# Antibody Fv variants against a Staphylococcaceae globin

The target is a globin from Staphylococcaceae.

Target sequence: MTSPYEAIGQEKLYAVIDRFYDYVKADDRINHLFPAELNETARKQKQFLTQFLGGPSLYTEEHGHPMLRMRHLPFQITPAARDAWLENMHRALDDFEIDEPVKNYIFERLSLTATHMVNTE

Starting Fv, numbered sequentially along each chain: VH: EVQLVQSGAEVKKPGESLKISCKGSGYTSDRYLVGWVRQMPGKGLEWMGIIFFGWLSTRYSPSFQGQVTISADKSITTAYLQWSSLKASDTAMYYCARRPLISDDPSKFLWGQGTLVTVSS VL: DIVMTQTPLSSPVTLGQPASISCRSSQSLVDEYIPTLLSWLQQRPGQPPRLLIYEVSKRFSGVPDRFSGSGAGTDFTLKISRVEAEDVGVYYCMQSKEYPHTFGGGTKVEIK

Co-folded model of the target and the binder:
Amino acid sequence: MTSPYEAIGQEKLYAVIDRFYDYVKADDRINHLFPAELNETARKQKQFLTQFLGGPSLYTEEHGHPMLRMRHLPFQITPAARDAWLENMHRALDDFEIDEPVKNYIFERLSLTATHMVNTE
Amino acid sequence: EVQLVQSGAEVKKPGESLKISCKGSGYTSDRYLVGWVRQMPGKGLEWMGIIFFGWLSTRYSPSFQGQVTISADKSITTAYLQWSSLKASDTAMYYCARRPLISDDPSKFLWGQGTLVTVSS
Amino acid sequence: DIVMTQTPLSSPVTLGQPASISCRSSQSLVDEYIPTLLSWLQQRPGQPPRLLIYEVSKRFSGVPDRFSGSGAGTDFTLKISRVEAEDVGVYYCMQSKEYPHTFGGGTKVEIK
Repeated sequence: MTSPYEAIGQEKLYAVIDRFYDYVKADDRINHLFPAELNETARKQKQFLTQFLGGPSLYTEEHGHPMLRMRHLPFQITPAARDAWLENMHRALDDFEIDEPVKNYIFERLSLTATHMVNTE
Repeated sequence: EVQLVQSGAEVKKPGESLKISCKGSGYTSDRYLVGWVRQMPGKGLEWMGIIFFGWLSTRYSPSFQGQVTISADKSITTAYLQWSSLKASDTAMYYCARRPLISDDPSKFLWGQGTLVTVSS
Repeated sequence: DIVMTQTPLSSPVTLGQPASISCRSSQSLVDEYIPTLLSWLQQRPGQPPRLLIYEVSKRFSGVPDRFSGSGAGTDFTLKISRVEAEDVGVYYCMQSKEYPHTFGGGTKVEIK
């Protein structure tokens, strides 16, 4: 069985993530949740999403268990912030040629994960 | 309150084609799923498949793959369920249901009122 | 496919008394990154289904607090603390962790 990571490929996945952070940087609805320099944020996201999609455990090997809810506790993650994050990710995915079943799978799982991170009304 | 509105009841003969519709209204985003569910007379619920409105791609239950076609028209926020050749065993109530992926109201599932399809000689 | 098994098939209840419905999945519904996608639906006579409970225990908007969900892994429960006449209908559990999404066989709640 081909994992979603194998189906999209590392090069395209990394390009999507770089494009996503270009959008996030320009989006006042959400950019306050991120540092001014996004290089390390993007590097960590590439490691996490590789692992999230069934690729190598790059995030866990360097940073330990993702502990997504615990890592977000210090931040105010509202439904509006989640929506902005997902809108920017959808836009980034749409900018590249990705097999549509793969794109839908990735986005649906990210939608469910992002909703799980909401901790503030 | 917004509801999904389905097309009216149908009485058909075996071998005829049919296309039923599920129209939604008042959306702020086109990022949502519409699913189709069959309920045979006196029976439980069966998931048939979904369409992702963002990219208009479909996913079918193996039991229904090749038996029906799911499609949509984004411009009128309408999903369709279609048979090329009906069988008597297609007699059932058919429901559509909507799940947002990006939403102003993130937990909102909506169900259509149902379309009764009767197929008899 | 994940098989969802509900018990009982029929639950006749005296008005004002509790009802409890069990749902068991053939596989664990736990996922490392997403919440447990176990839902409960209510279908009143002659009506479409409606969502009552999502993510095991979260009540959908407008659902009375006499409805509660619990469970983990493969075993889940819907409880109605005091059955009212409007609660008559068929209740379904549903998993949406994997495609195809699957439903339990339904539990008919009725007033005896």

Structures and binding outcomes alike are predictions drawn from a modeled interface, not measurements.

## CDR-H3 and CDR-L1

Round 1 makes VH P106W in CDR-H3, and predicted binding is far weaker than for the starting design, which remains the baseline. The proline rests against target R82, whereas the tryptophan variant cannot be placed reliably on the globin. The bulky ring may not fit here, but there are no new contacts to confirm this.

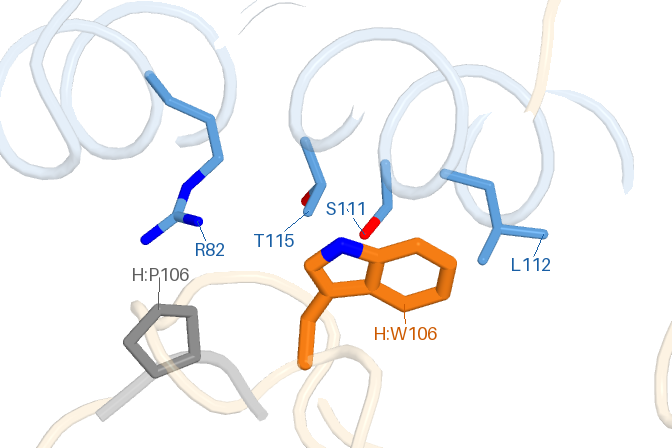
VH P106W is laid onto the earlier pose near target R82, S111, L112 and T115, with the old side chain gray, the new one orange and target residues blue. Here and below, any dashes link polar atoms that lie close in one sampled model; the text follows the consensus of the predictions, so the two can differ.

Round 2 combines VH I102N with VL E32Q in CDR-L1, and predicted affinity is lower. VH I102 lies against target D83, L86, E87 and F107, while the polar asparagine sits by target R82 and T115 instead. VL E32 hydrogen-bonds to target H65, which the glutamine only grazes. Either loss could matter, and a new salt bridge from VH D104 to target R82 does not appear to compensate.

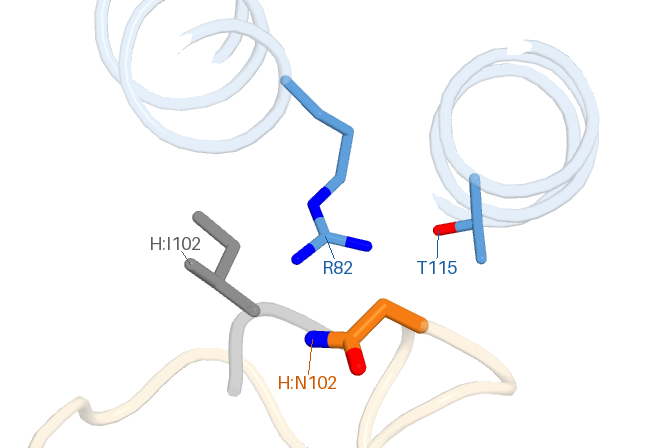
VH I102N is shown beside target R82 and T115, with the old binder laid onto the new pose.

Round 3 pairs VH S103E with VL I34L and is expected to reduce affinity. Like the serine, the glutamate only brushes target R82 and D83. The leucine keeps the isoleucine's contact with target L112 and adds T113, but hydrogen bonds disappear between VL E32 and target H65 and between the VL Y33 backbone and target T113. The differently branched side chain may displace its neighbors, although the mutations are not tested separately.

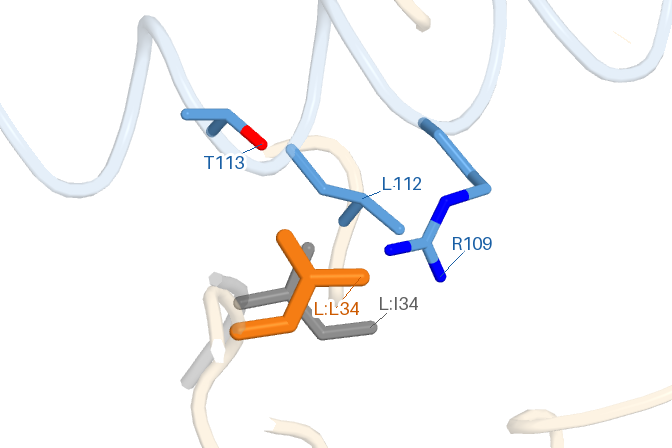
VL I34L is shown with target R109, L112 and T113.

## CDR-H1, CDR-H2 and neighboring loops

Round 4 introduces VH R31Y in CDR-H1, and predicted binding is stronger. The tyrosine lies against target H90 as the arginine does, but without its hydrogen bond. Elsewhere, VH P106 gains contact with target L112 and T115. The local contacts do not explain the improvement, which may reflect a small adjustment across the interface. This variant becomes the baseline.

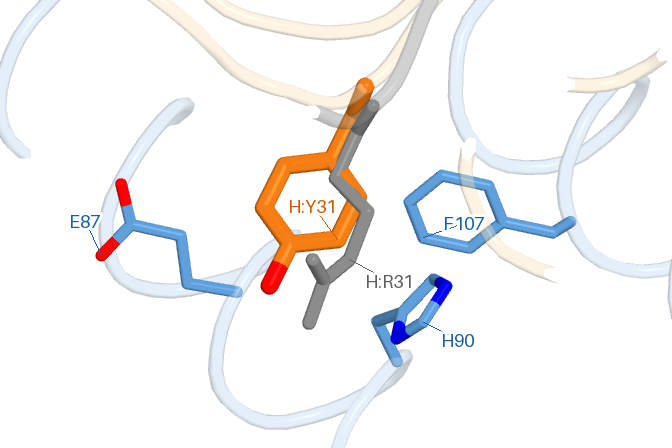
VH R31Y is shown with target E87, H90 and F107.

Round 5 tests VH L101W with VL Y33F, and predicted affinity is much lower. In the baseline, VH L101 contacts target F107, E108 and S111, with its backbone hydrogen-bonded to S111. VL Y33 sits against target F48 and F52 and hydrogen-bonds to Q51 and, through its backbone, T113. The variant has no dependable pose, so crowding by tryptophan and loss of the tyrosine hydroxyl both remain possible causes. Neither mutation is kept.

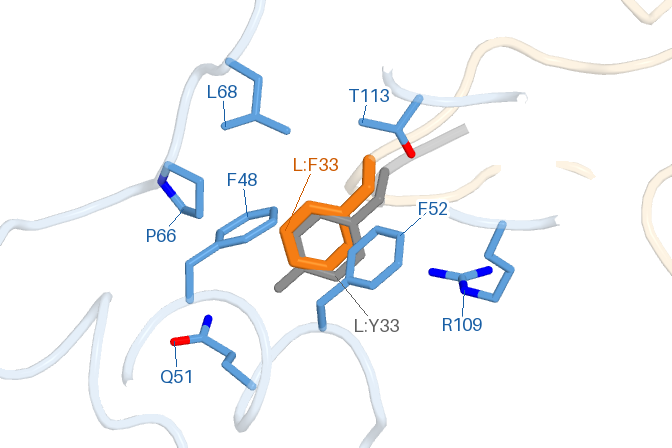
VL Y33F is shown among target residues including F48, Q51, F52 and T113.

Round 6 makes VH Y31R together with VH G54S in CDR-H2, a pair expected to enhance affinity. Glycine scarcely reaches target H90, whereas serine rests against it and forms a hydrogen bond. The restored arginine regains its own hydrogen bond to H90 and adds a salt bridge to target E87. This design becomes the baseline. Because it differs from the start only by VH G54S, its advantage over the start can be assigned to the serine, probably through its small polar side chain engaging the histidine.

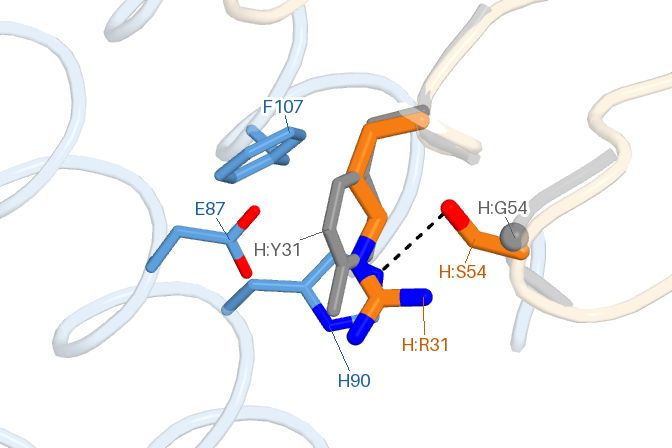
VH Y31R and VH G54S are shown with target E87, H90 and F107.

In round 7, VH I102K and VL I34Q together make predicted binding far weaker. Both isoleucines cover nonpolar surface, including target L86 and F107 for VH I102 and target L112 for VL I34. The variant adopts a different pose, with the lysine just reaching target H63 and R71. The glutamine lies against target M67 and R69 and hydrogen-bonds to the M70 backbone. Polar replacements plausibly suit the original site poorly, and the baseline stands.

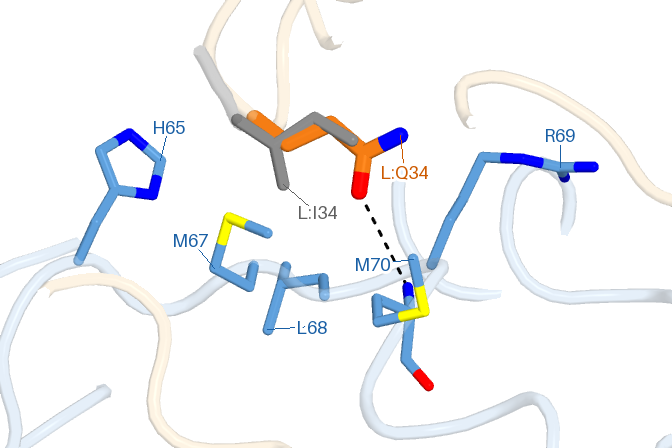
VL I34Q is shown near target M67, R69 and M70, with the old binder laid onto the new pose.

Round 8 makes VH P106A, and predicted affinity is essentially unchanged. Proline rests on target L112 and T115, while alanine only skims these residues and S111. The proline ring thus seems dispensable, which suggests that the result of round 1 reflects the bulk of tryptophan more than the loss of proline. The baseline keeps VH P106.

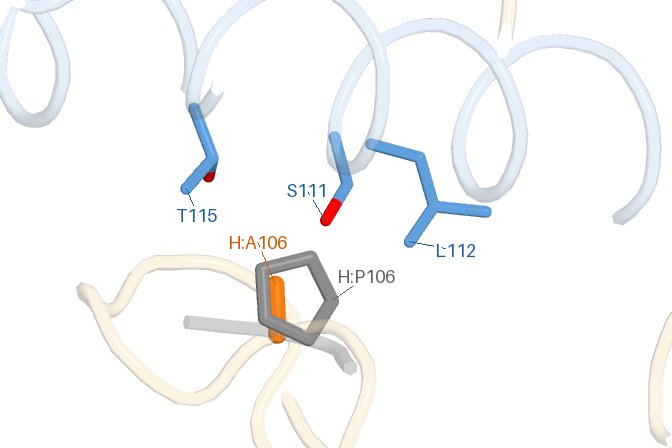
VH P106A is shown with target S111, L112 and T115.

Round 9 combines VH F52Y with VH P106A, and predicted affinity is higher. VH F52, in CDR-H2, contacts target N104 and E108, whereas the tyrosine lies against target H90 and hydrogen-bonds to it. The alanine again makes only glancing contact, and VL Y33 picks up target M67. Since VH P106A alone is neutral, the tyrosine is the likely source of the gain, with its hydroxyl offering the histidine another polar partner. Both mutations enter the baseline.

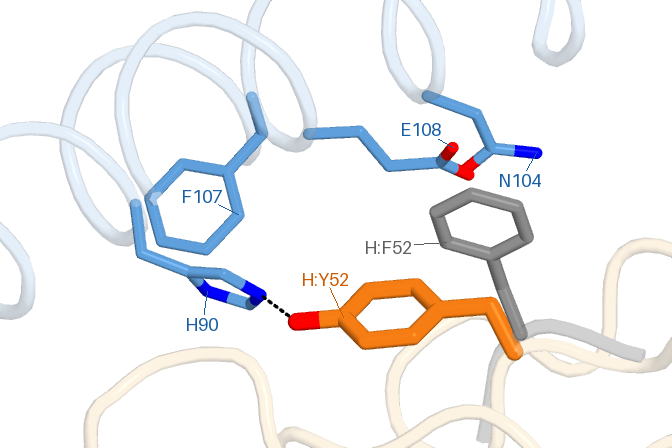
VH F52Y is shown with target H90, N104, F107 and E108.

Round 10 applies VH Y52F and VL Y33M, and predicted binding is weaker. The phenylalanine gives up the hydrogen bond to target H90 and settles against N104 and F107. Methionine preserves the contacts with target F48 and F52 and the backbone bond to T113, but trades M67 for P66 and loses the bond to Q51. Reversing VH F52Y could account for the decline by itself, so the effect of methionine is uncertain. The baseline retains both tyrosines.

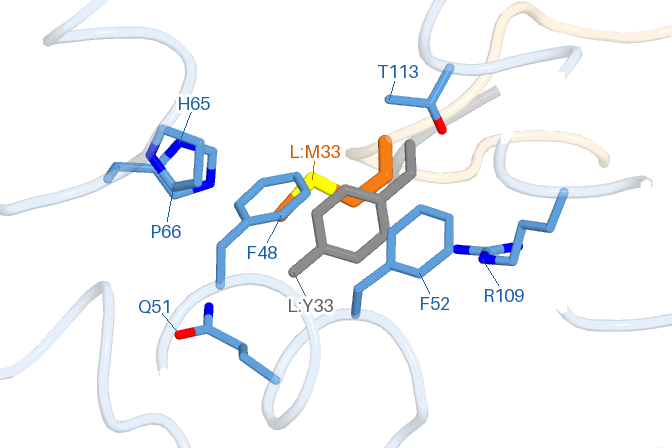
VL Y33M is shown among target residues including F48, Q51, F52, P66 and T113.

## VH 101–103, VH 33 and the CDR-L1 surface

Round 11 makes VH S103K, which is expected to reduce affinity. In the baseline, the serine forms backbone hydrogen bonds with target R82 and T115. With lysine, these give way to a backbone bond with target D83, while VL P35 gains contact with target L112. The long side chain probably shifts this part of CDR-H3 away from its favored position, and the mutation is not kept.

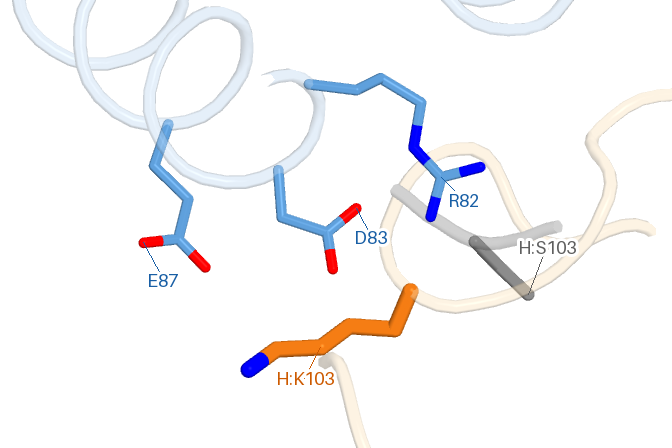
VH S103K is shown with target R82, D83 and E87.

With VL Y33F and VL P35H in round 12, predicted affinity is lower. Phenylalanine still meets target F48 and F52, but lacks the tyrosine's hydrogen bonds to Q51 and T113. Histidine keeps the proline's contact with target H116 and adds a hydrogen bond there. Meanwhile, VL E32 loses its bond to target H65, and VH W55 no longer presses against target D94. The losses appear to outweigh the new bond, although neither mutation is isolated. Both are dropped.

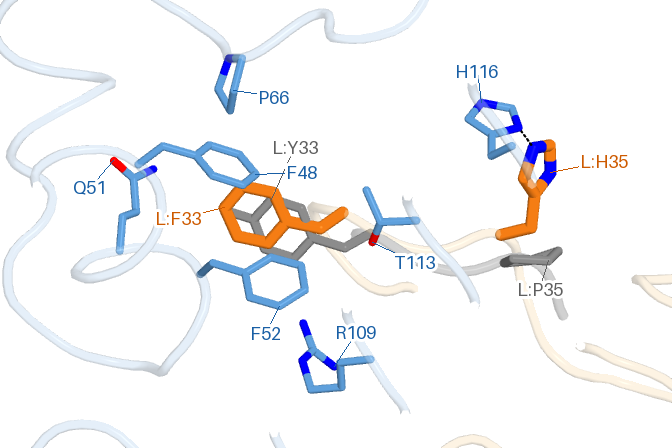
VL Y33F and VL P35H are shown with target residues including F48, Q51, F52, T113 and H116.

Round 13 pairs VH I102Y with VL D31F, and predicted binding is much weaker than for the baseline. The isoleucine occupies the patch around target L86 and F107, and the aspartate forms a salt bridge with target R109. No trustworthy pose emerges for the variant. Tyrosine may be too large for the patch, and phenylalanine cannot pair with the arginine's charge as aspartate does, but their separate effects are unknown.

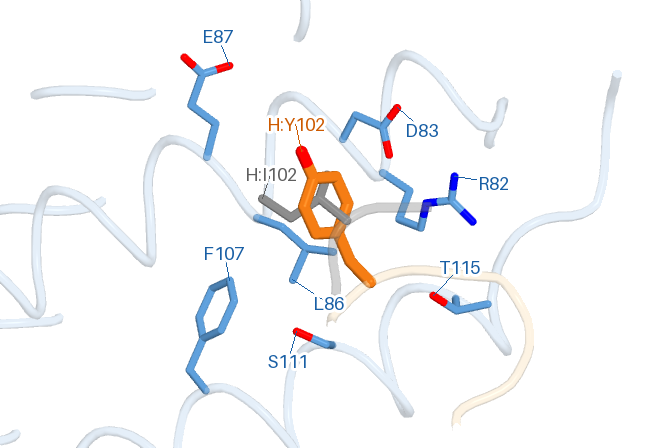
VH I102Y is shown among target residues including D83, L86, E87 and F107.

Round 14 tests VH S103T, and predicted affinity is lower than the baseline's. Threonine retains a hydroxyl, yet the backbone hydrogen bonds with target R82 and T115 vanish, leaving only faint contact with R82 and D83. VL Y33 also loses target M67. Together with the lysine result, this suggests that the loop accommodates a small, unbranched residue best, since even an added methyl group disturbs it.

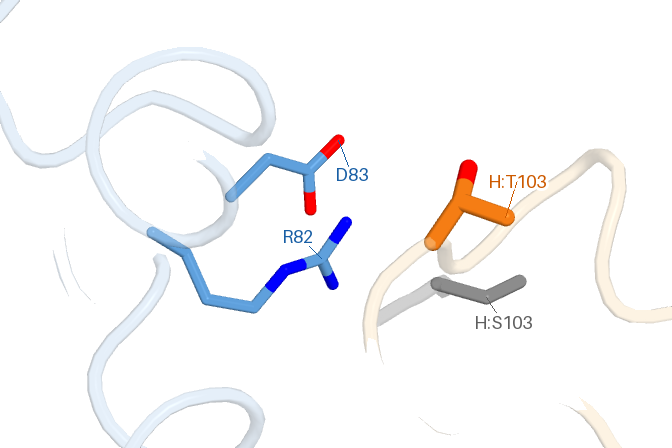
VH S103T is shown with target R82 and D83.

Round 15 introduces VH L101T and VL Y33A, a combination expected to reduce affinity sharply. In the baseline, the leucine lies against target F107, and the tyrosine spans target F48, F52 and M67 while bonding to Q51. The variant cannot be positioned with confidence. Shortening both side chains presumably removes nonpolar contact on both chains at once, and neither mutation is carried forward.

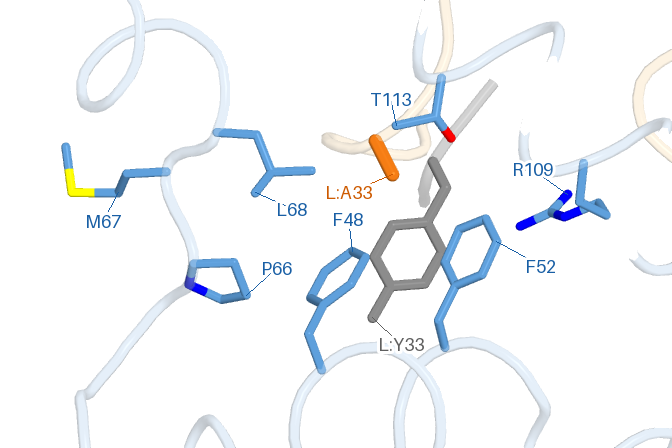
VL Y33A is shown among target residues including F48, F52, M67 and T113.

Round 16 combines VH L33G in CDR-H1 with VL I34Y, and predicted binding is far weaker. In the baseline, VH L33 touches target E108 and VL I34 rests on target L112. Glycine removes a side chain and may loosen its loop, while tyrosine may crowd the space that isoleucine fills. Without a reliable pose, these explanations remain tentative, and the baseline is unchanged.

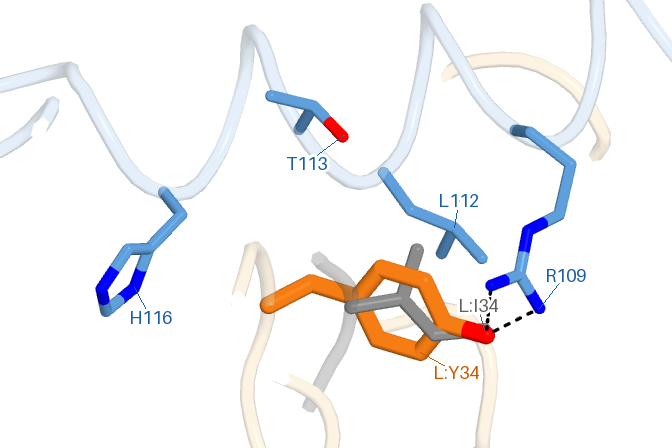
VL I34Y is shown with target R109, L112, T113 and H116.

## The whole interface

The best design is the round 9 variant, which differs from the start by VH F52Y, G54S and P106A. Its modeled interface is confident, and its predicted binding is far stronger than that of the starting Fv.

Best design: VH: EVQLVQSGAEVKKPGESLKISCKGSGYTSDRYLVGWVRQMPGKGLEWMGIIYFSWLSTRYSPSFQGQVTISADKSITTAYLQWSSLKASDTAMYYCARRPLISDDASKFLWGQGTLVTVSS VL: DIVMTQTPLSSPVTLGQPASISCRSSQSLVDEYIPTLLSWLQQRPGQPPRLLIYEVSKRFSGVPDRFSGSGAGTDFTLKISRVEAEDVGVYYCMQSKEYPHTFGGGTKVEIK

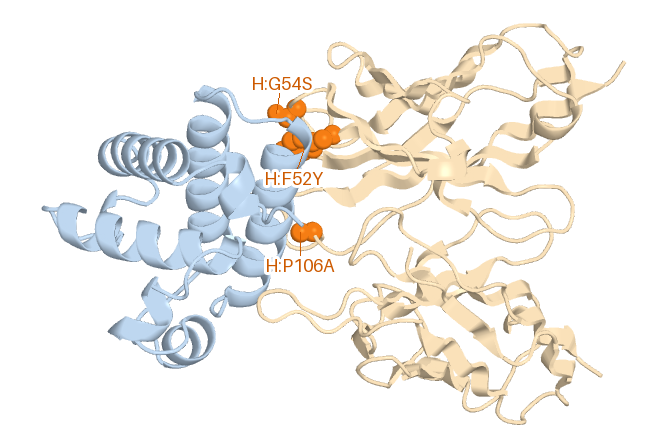
The whole complex is shown with the target pale blue, the binder pale orange and the side chains that differ from the start as orange spheres.

The predictions favor hydrogen-bonding partners around target H90, supplied by tyrosine at VH 52 and serine at VH 54. Beside them, VH W55 spreads across target H90, L93, D94, K103, N104 and F107, although no round tests its replacement. Charged target residues meet opposite charges, with VH R31 at target E87, VH D104 at target R82 and VL D31 at target R109.

On the nonpolar surfaces, the favored design keeps medium-sized aliphatic side chains: VH L101 and I102 around target F107 and L86, and VL I34 on target L112. Tyrosine suits VL 33, where its ring covers target F48 and F52 and its hydroxyl can reach Q51. VH 103 does best as serine, and VH 106 accepts proline or alanine.

The predictions argue against tryptophan at VH 106 and against larger residues at VH 103. They also disfavor polar or bulky aromatic replacements at VH 101, VH 102 and VL 34, and loss of the VL 33 tyrosine, although that evidence comes entirely from paired mutations.